# Tuning a nanobody against a family 2 glycosyltransferase

The target, a glycosyltransferase family 2 protein from Glutamicibacter arilaitensis: MRKAVKSTMTLIPGRISVVIPAYNQEAYICDALSSLVRQKLGRWELEVLVVDDASDDQTAALVRSYQDQLPGLKLISLTENAGVSAARNAGLEQATGEYFTFLDPDDWYSPSTWKRWPNP

The starting nanobody: QVQLQESGGGLVQAGGSLRLSCAKSGRSRYIYDMGWFRQAPGKEREFVAAIFWDSGRANYADSVKGRFTILRDKGMNTAYLQMNSLEPEDTAVYYCAAGLWLLTSERDYNFWGQGTQVTVSS

Here is the predicted structure of the unmutated complex.
């Protein structure tokens, strides 16, 4: 996890931004998001930014179906496939958390991942 | 940057219909979803409807469900609000908005039109 630095934005203390670059990940994206739903956060707040890199499968629709379960969920859709580095950068551009991390869509966290972090 | 231009407002009698349009122009690497908000005199701006640009799925405020329909035309880069069975309480300035995600709070929309007046007479 890295501390975010942006010259023109006020970052929100106690918020962690999880950036998820996704391209044609309908097979995996629900497991990744469900692992975030199950997180025990303590005093941390999650902002979950999925960057849809112009998928042509059900990736975007599946992400949108999680909005009620993940209050901090945001879907950022790119107009054309630009690759994982560009998708990560697009997510960081929109992130507002004091800290950020990446999660690949074919990965997931255990329920207590952030309980071990310092309280904000 | 993205620019939004509303049109189609006006005066209409109760029970009547209007169709608002919002043309989106300018370039962006992002796909924006589109929404409509309204503000009556002396009241806060409130959510009316929003549409996912990719799927065309829509979301509505309870006060307009069954009477209003939000639509989009990707080819014309335009969102529409078809307003049927209009009531005097629908009188407001209607604002088109564009945002990166489909939310009901105005704070989550990045770009706004200048508004178009809708007046419903009894």
């Amino acid at each position: 996890m890295r501390k975010a630095v942006k010259s023109t934005m006020t970052l929100i203390p106690g918020r962690i931004s999880v950036v998820i670059p996704a391209y044609n990940q309908e097979a995996y994206i629900c497991d990744a998001l469900s692992s975030l739903v199950r997180q025990k956060l303590g005093r941390w707040e999650l902002e979950v930014l999925v960057v849809d890199d112009a998928s042509d499968d059900q990736t975007a629709a599946l992400v949108r179906s999680y909005q009620d379960q993940l209050p901090g969920l945001k879907l950022i859709s790119l107009t054309e496939n630009a690759g994982v580095s560009a998708a990560r950068n697009a997510g960081l551009e929109q992130a507002t958390g004091e800290y950020f991390t990446f999660l690949d869509p074919d990965d997931w966290y255990s329920p207590s991942t952030w309980k071990r972090w310092p309280n904000p | 940057q993205v620019q939004l231009q509303e049109s189609g407002g006006g005066l209409v009698q109760a029970g009547g219909s209007l169709r608002l349009s919002c043309a989106k122009s300018g370039r962006s690497r992002y796909i924006y979803d589109m929404g409509w908000f309204r503000q009556a005199p002396g009241k806060e701006r409130e959510f009316v409807a929003a549409i996912f640009w990719d799927s065309g799925r829509a979301n509505y405020a309870d006060s307009v469900k069954g009477r209003f329909t939000i639509l989009r035309d990707k080819g014309m880069n335009t969102a529409y609000l078809q307003m049927n069975s209009l009531e005097p309480e629908d009188t407001a300035v209607y604002y088109c908005a564009a945002g990166l995600w489909l939310l009901t709070s105005e704070r989550d929309y990045n770009f706004w039109g200048q508004g178009t007046q809708v007046t419903v007479s009894s």

The site is the target's strand from Lys74 to Leu78, the loop residue Thr79, and helical surfaces carrying Arg64, Ala90, Glu93 and Gln94. The binder's CDR1 loop pairs backbone to backbone with Ser77 and Thr79, CDR2 meets Arg64, and CDR3 rests against Lys74, Ile76 and Gln94.

All structures and effects on binding here come from computation, not experiment. Numbering is sequential along each chain and follows no antibody scheme. Each trial mutates the best binder so far, called the current lead.

## Trial 1: Arg29Tyr, Tyr30Phe, Leu102Arg

According to the prediction, these mutations make the binder far worse at holding the target. In the starting CDR1, Arg29 forms a salt bridge with target Glu93, and Tyr30 donates a hydrogen bond to the same residue. Leu102 in CDR3 only grazes the target. The variant cannot be placed reliably, but removing both the charge at 29 and the hydroxyl at 30 plausibly costs the grip on Glu93.

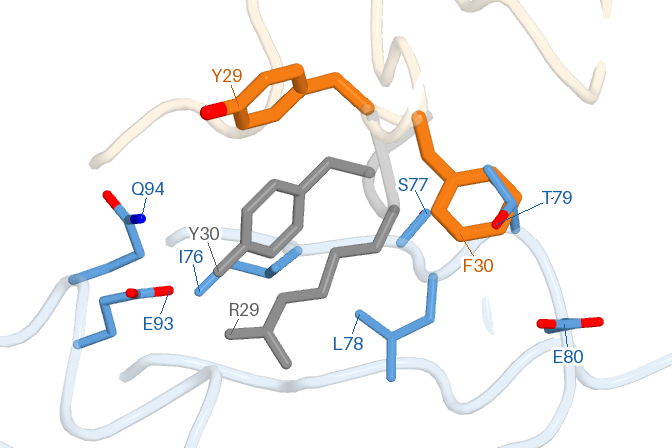
Tyr30Phe and Arg29Tyr overlaid on the earlier pose near target Leu78 and Glu93, with old side chains gray, new ones orange and target residues blue. Throughout, dashed lines are the polar contacts of just the one model drawn; only those that persist from model to model count as bonds in the text.

## Trial 2: Arg29Lys

Arg29Lys seems to leave predicted affinity intact. Lysine keeps the salt bridge to target Glu93 and the backbone hydrogen bonds to Thr79. Contact with target Ala90 goes, while binder Tyr30 gains a hydrogen bond to target Gln94. Either positive side chain apparently serves, and the starting design remains the lead.

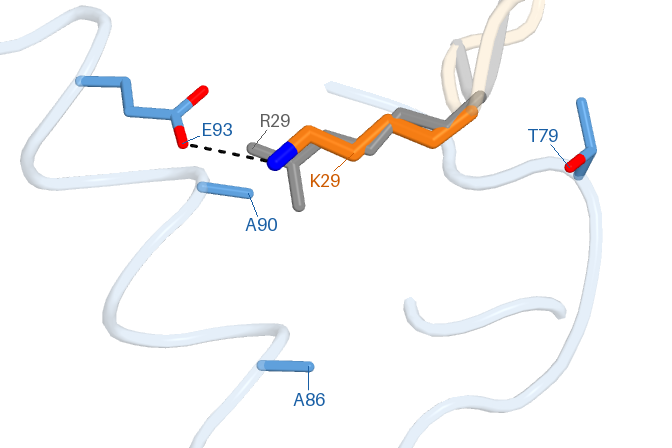
Arg29Lys beside target Thr79, Ala90 and Glu93.

## Trial 3: Arg29Lys, Ile31Thr, Phe52Gln

In terms of binding, this trio is predicted to be superior to the current lead, and it is carried forward. Lys29 behaves as before. Thr31 keeps its backbone hydrogen bond and packing with target Ser77 but gives up isoleucine's contacts with Leu78 and Thr79. In CDR2, Gln52 lies against target Arg64 as phenylalanine did.

Since Arg29Lys alone is neutral, the gain probably involves one or both of the other mutations. Polar side chains may suit these spots, though the contacts offer no clear explanation.

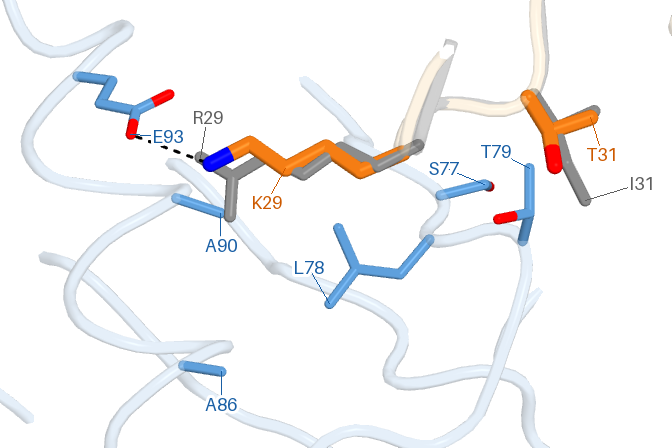
Arg29Lys and Ile31Thr with target Ser77, Thr79 and Glu93.

## Trial 4: Ser55Asp

Ser55Asp leaves the modelled hold on the target about as it was. This CDR2 serine has no stable partner, whereas aspartate forms a salt bridge with target Arg64. The cost of pulling water away from both charges may cancel the attraction. The lead keeps serine.

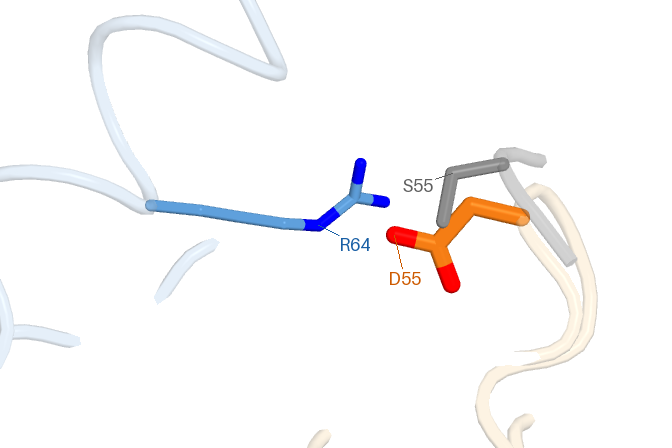
Ser55Asp beside target Arg64.

## Trial 5: Lys29Phe, Thr31Asp, Gln52Glu

The prediction has this set holding the target far less well, so it is dropped. No dependable pose emerges. Phenylalanine cannot reproduce the Lys29 salt bridge to target Glu93, and the two acids put charges where neutral side chains meet target Ser77 and Arg64. Any of these could contribute.

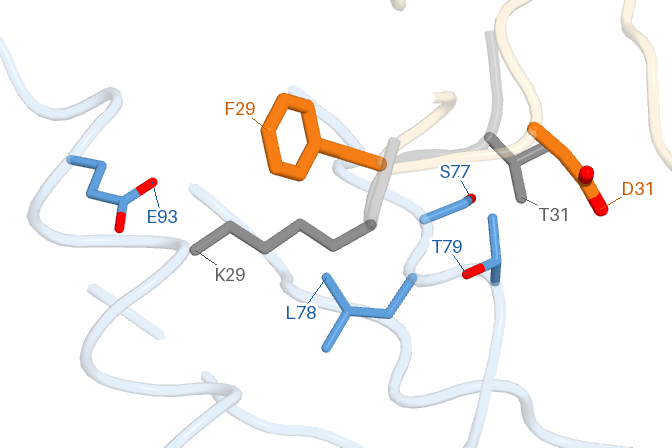
Lys29Phe and Thr31Asp overlaid on the earlier pose near target Ser77 and Glu93.

## Trial 6: Ser28Pro, Tyr30Phe, Asp33Asn, Gln52Ala

These mutations seem to diminish computed affinity sharply and are not kept. The new contacts are uncertain, but phenylalanine lacks the hydroxyl that links Tyr30 to target Glu93 and Gln94. Alanine also shortens the side chain lying against target Arg64. Binder Ser28 and Asp33 only brush the target, although proline at 28 could distort CDR1.

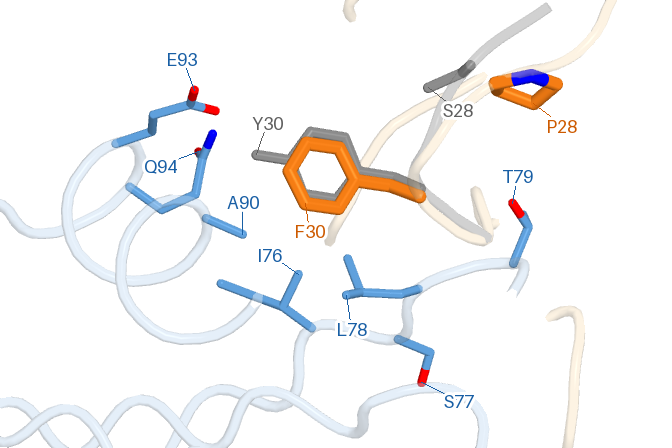
Tyr30Phe and Ser28Pro with target Thr79, Glu93 and Gln94.

## Trial 7: Leu103Ser

Leu103Ser is expected to make the binder superior to the current lead, and it is adopted. Neither side chain at this CDR3 position touches the target consistently, so the effect is presumably indirect. In CDR2, Ser55 now rests against target Arg64, and Arg57 gains a hydrogen bond to target Gln67 and a salt bridge to Asp68. Binder Tyr30 loses its bond to target Gln94.

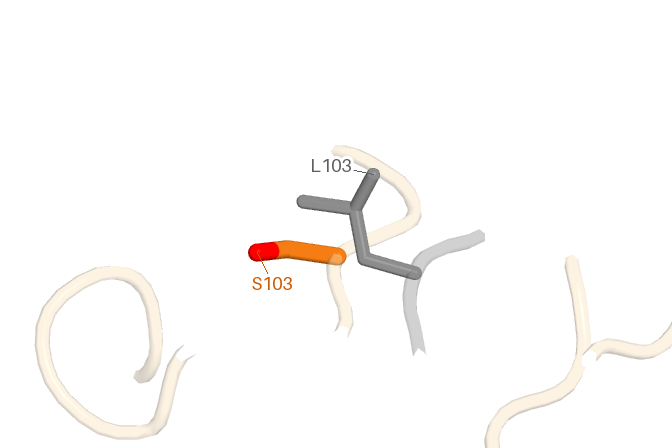
Leu103Ser, with no target residue close enough to draw.

## Trial 8: Ser55Gly, Leu100Tyr, Trp101Lys

This combination leaves the predicted hold much looser, and the lead stands. In its CDR3, Leu100 leans on target Gln94, while Trp101 covers target Lys74, Ile76 and Gln94. The variant has no trustworthy pose, but lysine would replace a broad ring with a like charge near Lys74. A bulkier residue at 100, or losing the serine against target Arg64, may add to the damage.

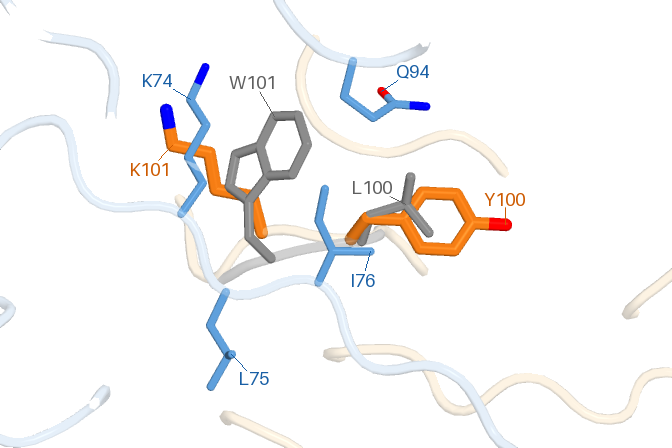
Leu100Tyr and Trp101Lys overlaid on the earlier pose near target Lys74, Ile76 and Gln94.

## Trial 9: Tyr30Thr, Asp54Leu, Ser55Asn

By the prediction, these mutations make the binder much worse at holding the target, and they are discarded. Its placement is unresolved. Threonine is probably too short to cover target Ile76, Leu78 and Ala90 and reach Glu93 as Tyr30 does. At target Arg64, leucine cannot keep the Asp54 salt bridge, and asparagine may fit differently from Ser55.

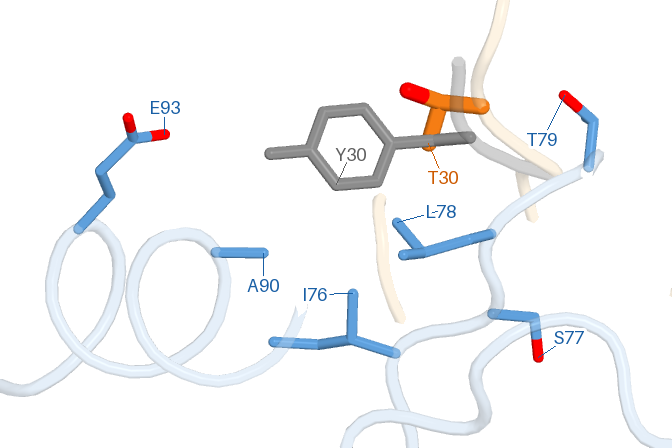
Tyr30Thr overlaid on the earlier pose near target Ile76, Leu78 and Glu93.

## Trial 10: Ser55Asp

On the present lead, Ser55Asp appears to leave computed affinity unchanged. Aspartate preserves serine's packing against target Arg64 and adds a salt bridge. As in trial 4, an extra ion pair brings no clear benefit, and serine stays.

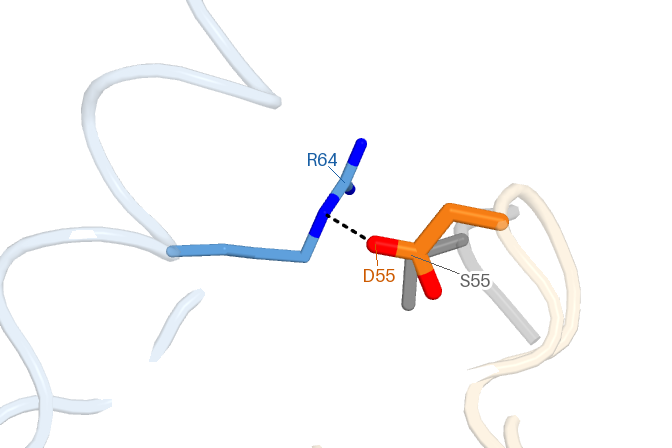
Ser55Asp next to target Arg64.

## Trial 11: Asp33Pro, Ser55Asp, Arg57Tyr, Glu106Ala

In predicted binding, this variant is superior to the current lead, and all four mutations are carried forward. Binder position 57 trades its polar links to target Gln67 and Asp68 for packing against Arg64, which also pairs with binder Asp55. Positions 33 and 106 have no lasting target contact before or after. Binder Gln52 eases away from Arg64, and Trp101 from target Gln94.

An aromatic ring and an acid suit arginine's flat, positive end, which may explain the gain, but no single mutation can take the credit.

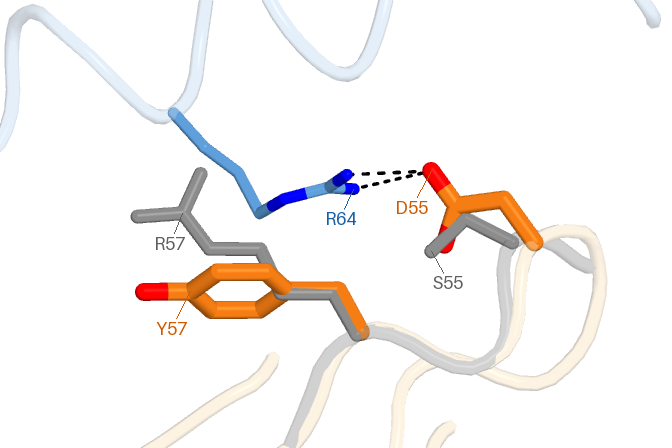
Arg57Tyr and Ser55Asp around target Arg64, with the old binder overlaid on the new pose.

## Trial 12: Lys29Ile, Tyr30Phe, Tyr32Phe, Gln52Glu

These mutations leave the modelled hold far looser and are not kept. Binder Tyr32 and Gln52 have little or no target contact in the lead, whereas Lys29 and Tyr30 both engage target Glu93. Losing those two polar links is a likely cause, though there is no reliable pose to check.

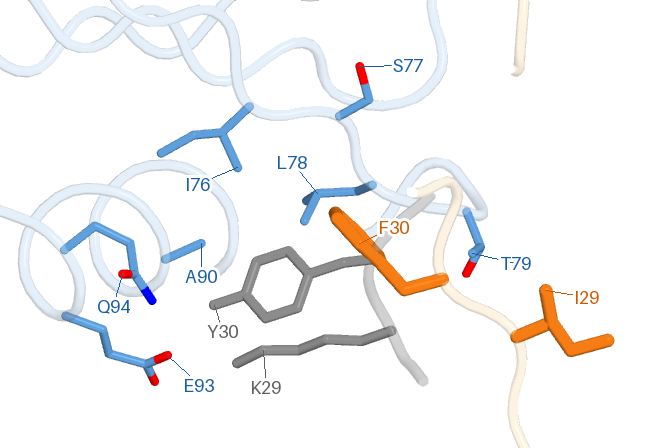
Tyr30Phe and Lys29Ile overlaid on the earlier pose near target Leu78 and Glu93.

## Trial 13: Lys29Leu, Thr31Asp, Gln52Glu, Tyr57Arg

According to the prediction, this set makes the binder far worse at holding the target, so the lead is unchanged. Like trial 5, it removes the charge facing target Glu93, adds acids at binder positions 31 and 52, and yields no settled pose. It also takes the ring away from target Arg64, and these effects cannot be separated.

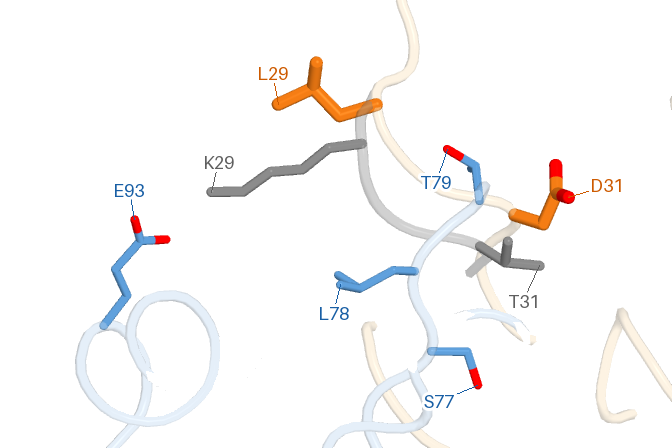
Lys29Leu and Thr31Asp overlaid on the earlier pose near target Ser77 and Glu93.

## Trial 14: Tyr30His

Tyr30His seems to diminish predicted affinity greatly. Tyrosine lies across target Ile76 and Leu78 and hydrogen-bonds to Glu93, while the smaller, more polar histidine only skims the strand and loses that bond. Binder Asp54 also ends up near the like charge of target Asp52. This lone mutation suggests that tyrosine's combination of ring and reach matters, and Tyr30 stays.

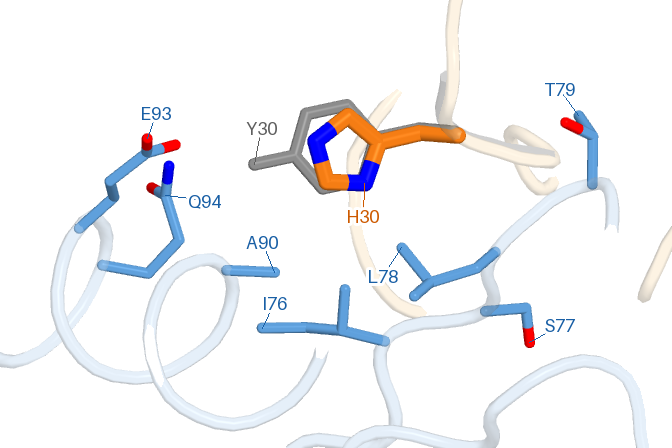
Tyr30His with target Ile76, Leu78 and Glu93.

## Trial 15: Tyr57Lys

Tyr57Lys is expected to make the binder far inferior to the current lead, and it is dropped. Where tyrosine packs against target Arg64, lysine hardly makes contact, perhaps because the charges repel. CDR1 suffers too: Lys29 loses its salt bridge to target Glu93, and Thr31 its packing against target Ser77.

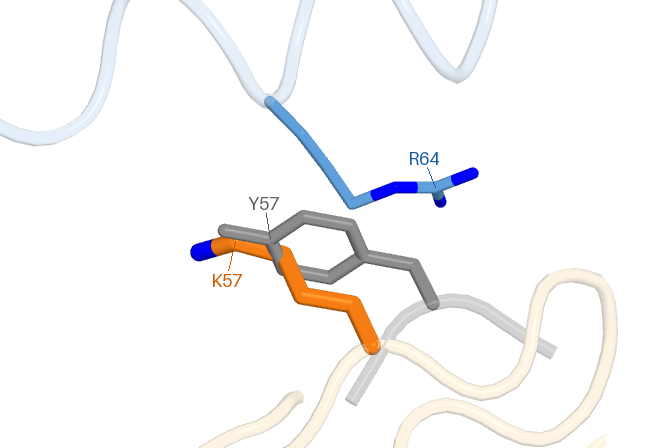
Tyr57Lys beside target Arg64.

## Trial 16: Tyr57Phe

Tyr57Phe leaves the computed hold essentially as it was. Phenylalanine sits against target Arg64 as tyrosine does, suggesting that the ring does the work here and the hydroxyl is dispensable. The lead retains tyrosine.

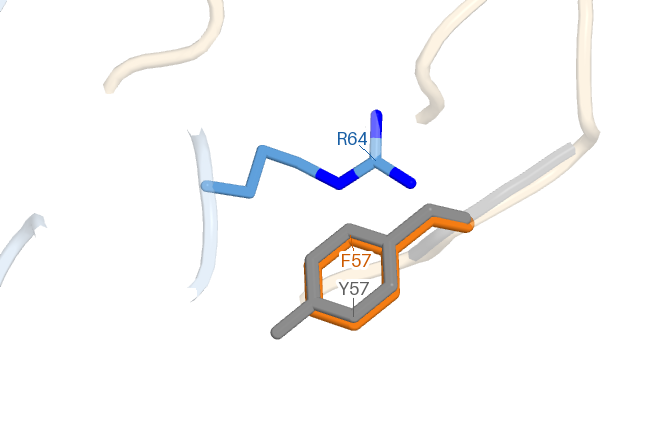
Tyr57Phe beside target Arg64.

## Trial 17: Trp101Glu

Trp101Glu is predicted to make the binder much worse at holding the target, and it is not adopted. Glutamate still touches target Lys74 but forms no salt bridge, and tryptophan's contact with Ile76 disappears. Losing that nonpolar cover apparently outweighs the new hydrogen bonds from binder Thr31 to the backbone of target Leu78 and Thr79.

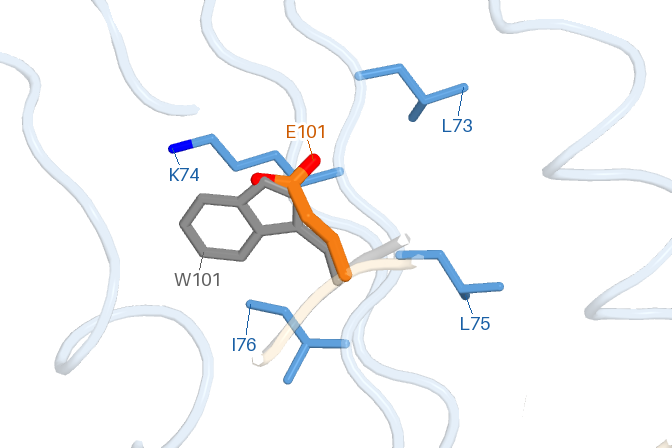
Trp101Glu with target Lys74 and Ile76.

## What this target wants from a binder

The best design comes from trial 11 and is predicted to bind far better than the start. It carries Arg29Lys, Ile31Thr, Asp33Pro, Phe52Gln, Ser55Asp, Arg57Tyr, Leu103Ser and Glu106Ala.

Its sequence: QVQLQESGGGLVQAGGSLRLSCAKSGRSKYTYPMGWFRQAPGKEREFVAAIQWDDGYANYADSVKGRFTILRDKGMNTAYLQMNSLEPEDTAVYYCAAGLWLSTSARDYNFWGQGTQVTVSS

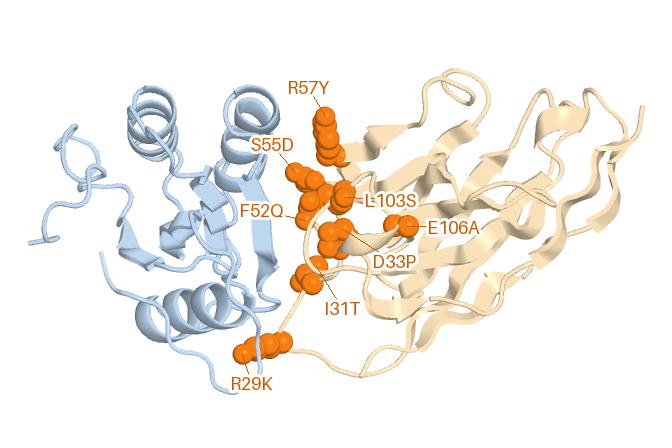
The final complex, with the target pale blue, the binder pale orange and side chains that differ from the start as orange spheres.

The predictions favor a CDR1 whose backbone at 29 and 31 pairs with target Thr79 and Ser77. Lysine or arginine at 29 meets target Glu93, and tyrosine at 30 reaches that same acid while covering Ile76 and Leu78. In CDR2, they favor tyrosine or phenylalanine at 57 against target Arg64, while aspartate at 55 adds little by itself. In CDR3, they favor tryptophan at 101 over target Lys74 and Ile76. Binder Leu100 contacts target Gln94, but it is never tested alone.

The clearest things to avoid are histidine at 30, lysine at 57 and glutamate at 101. Uncharged residues at 29, phenylalanine or threonine at 30, and acids at 31 or 52 also accompany large predicted losses, but only in combinations, so the case against each is less certain.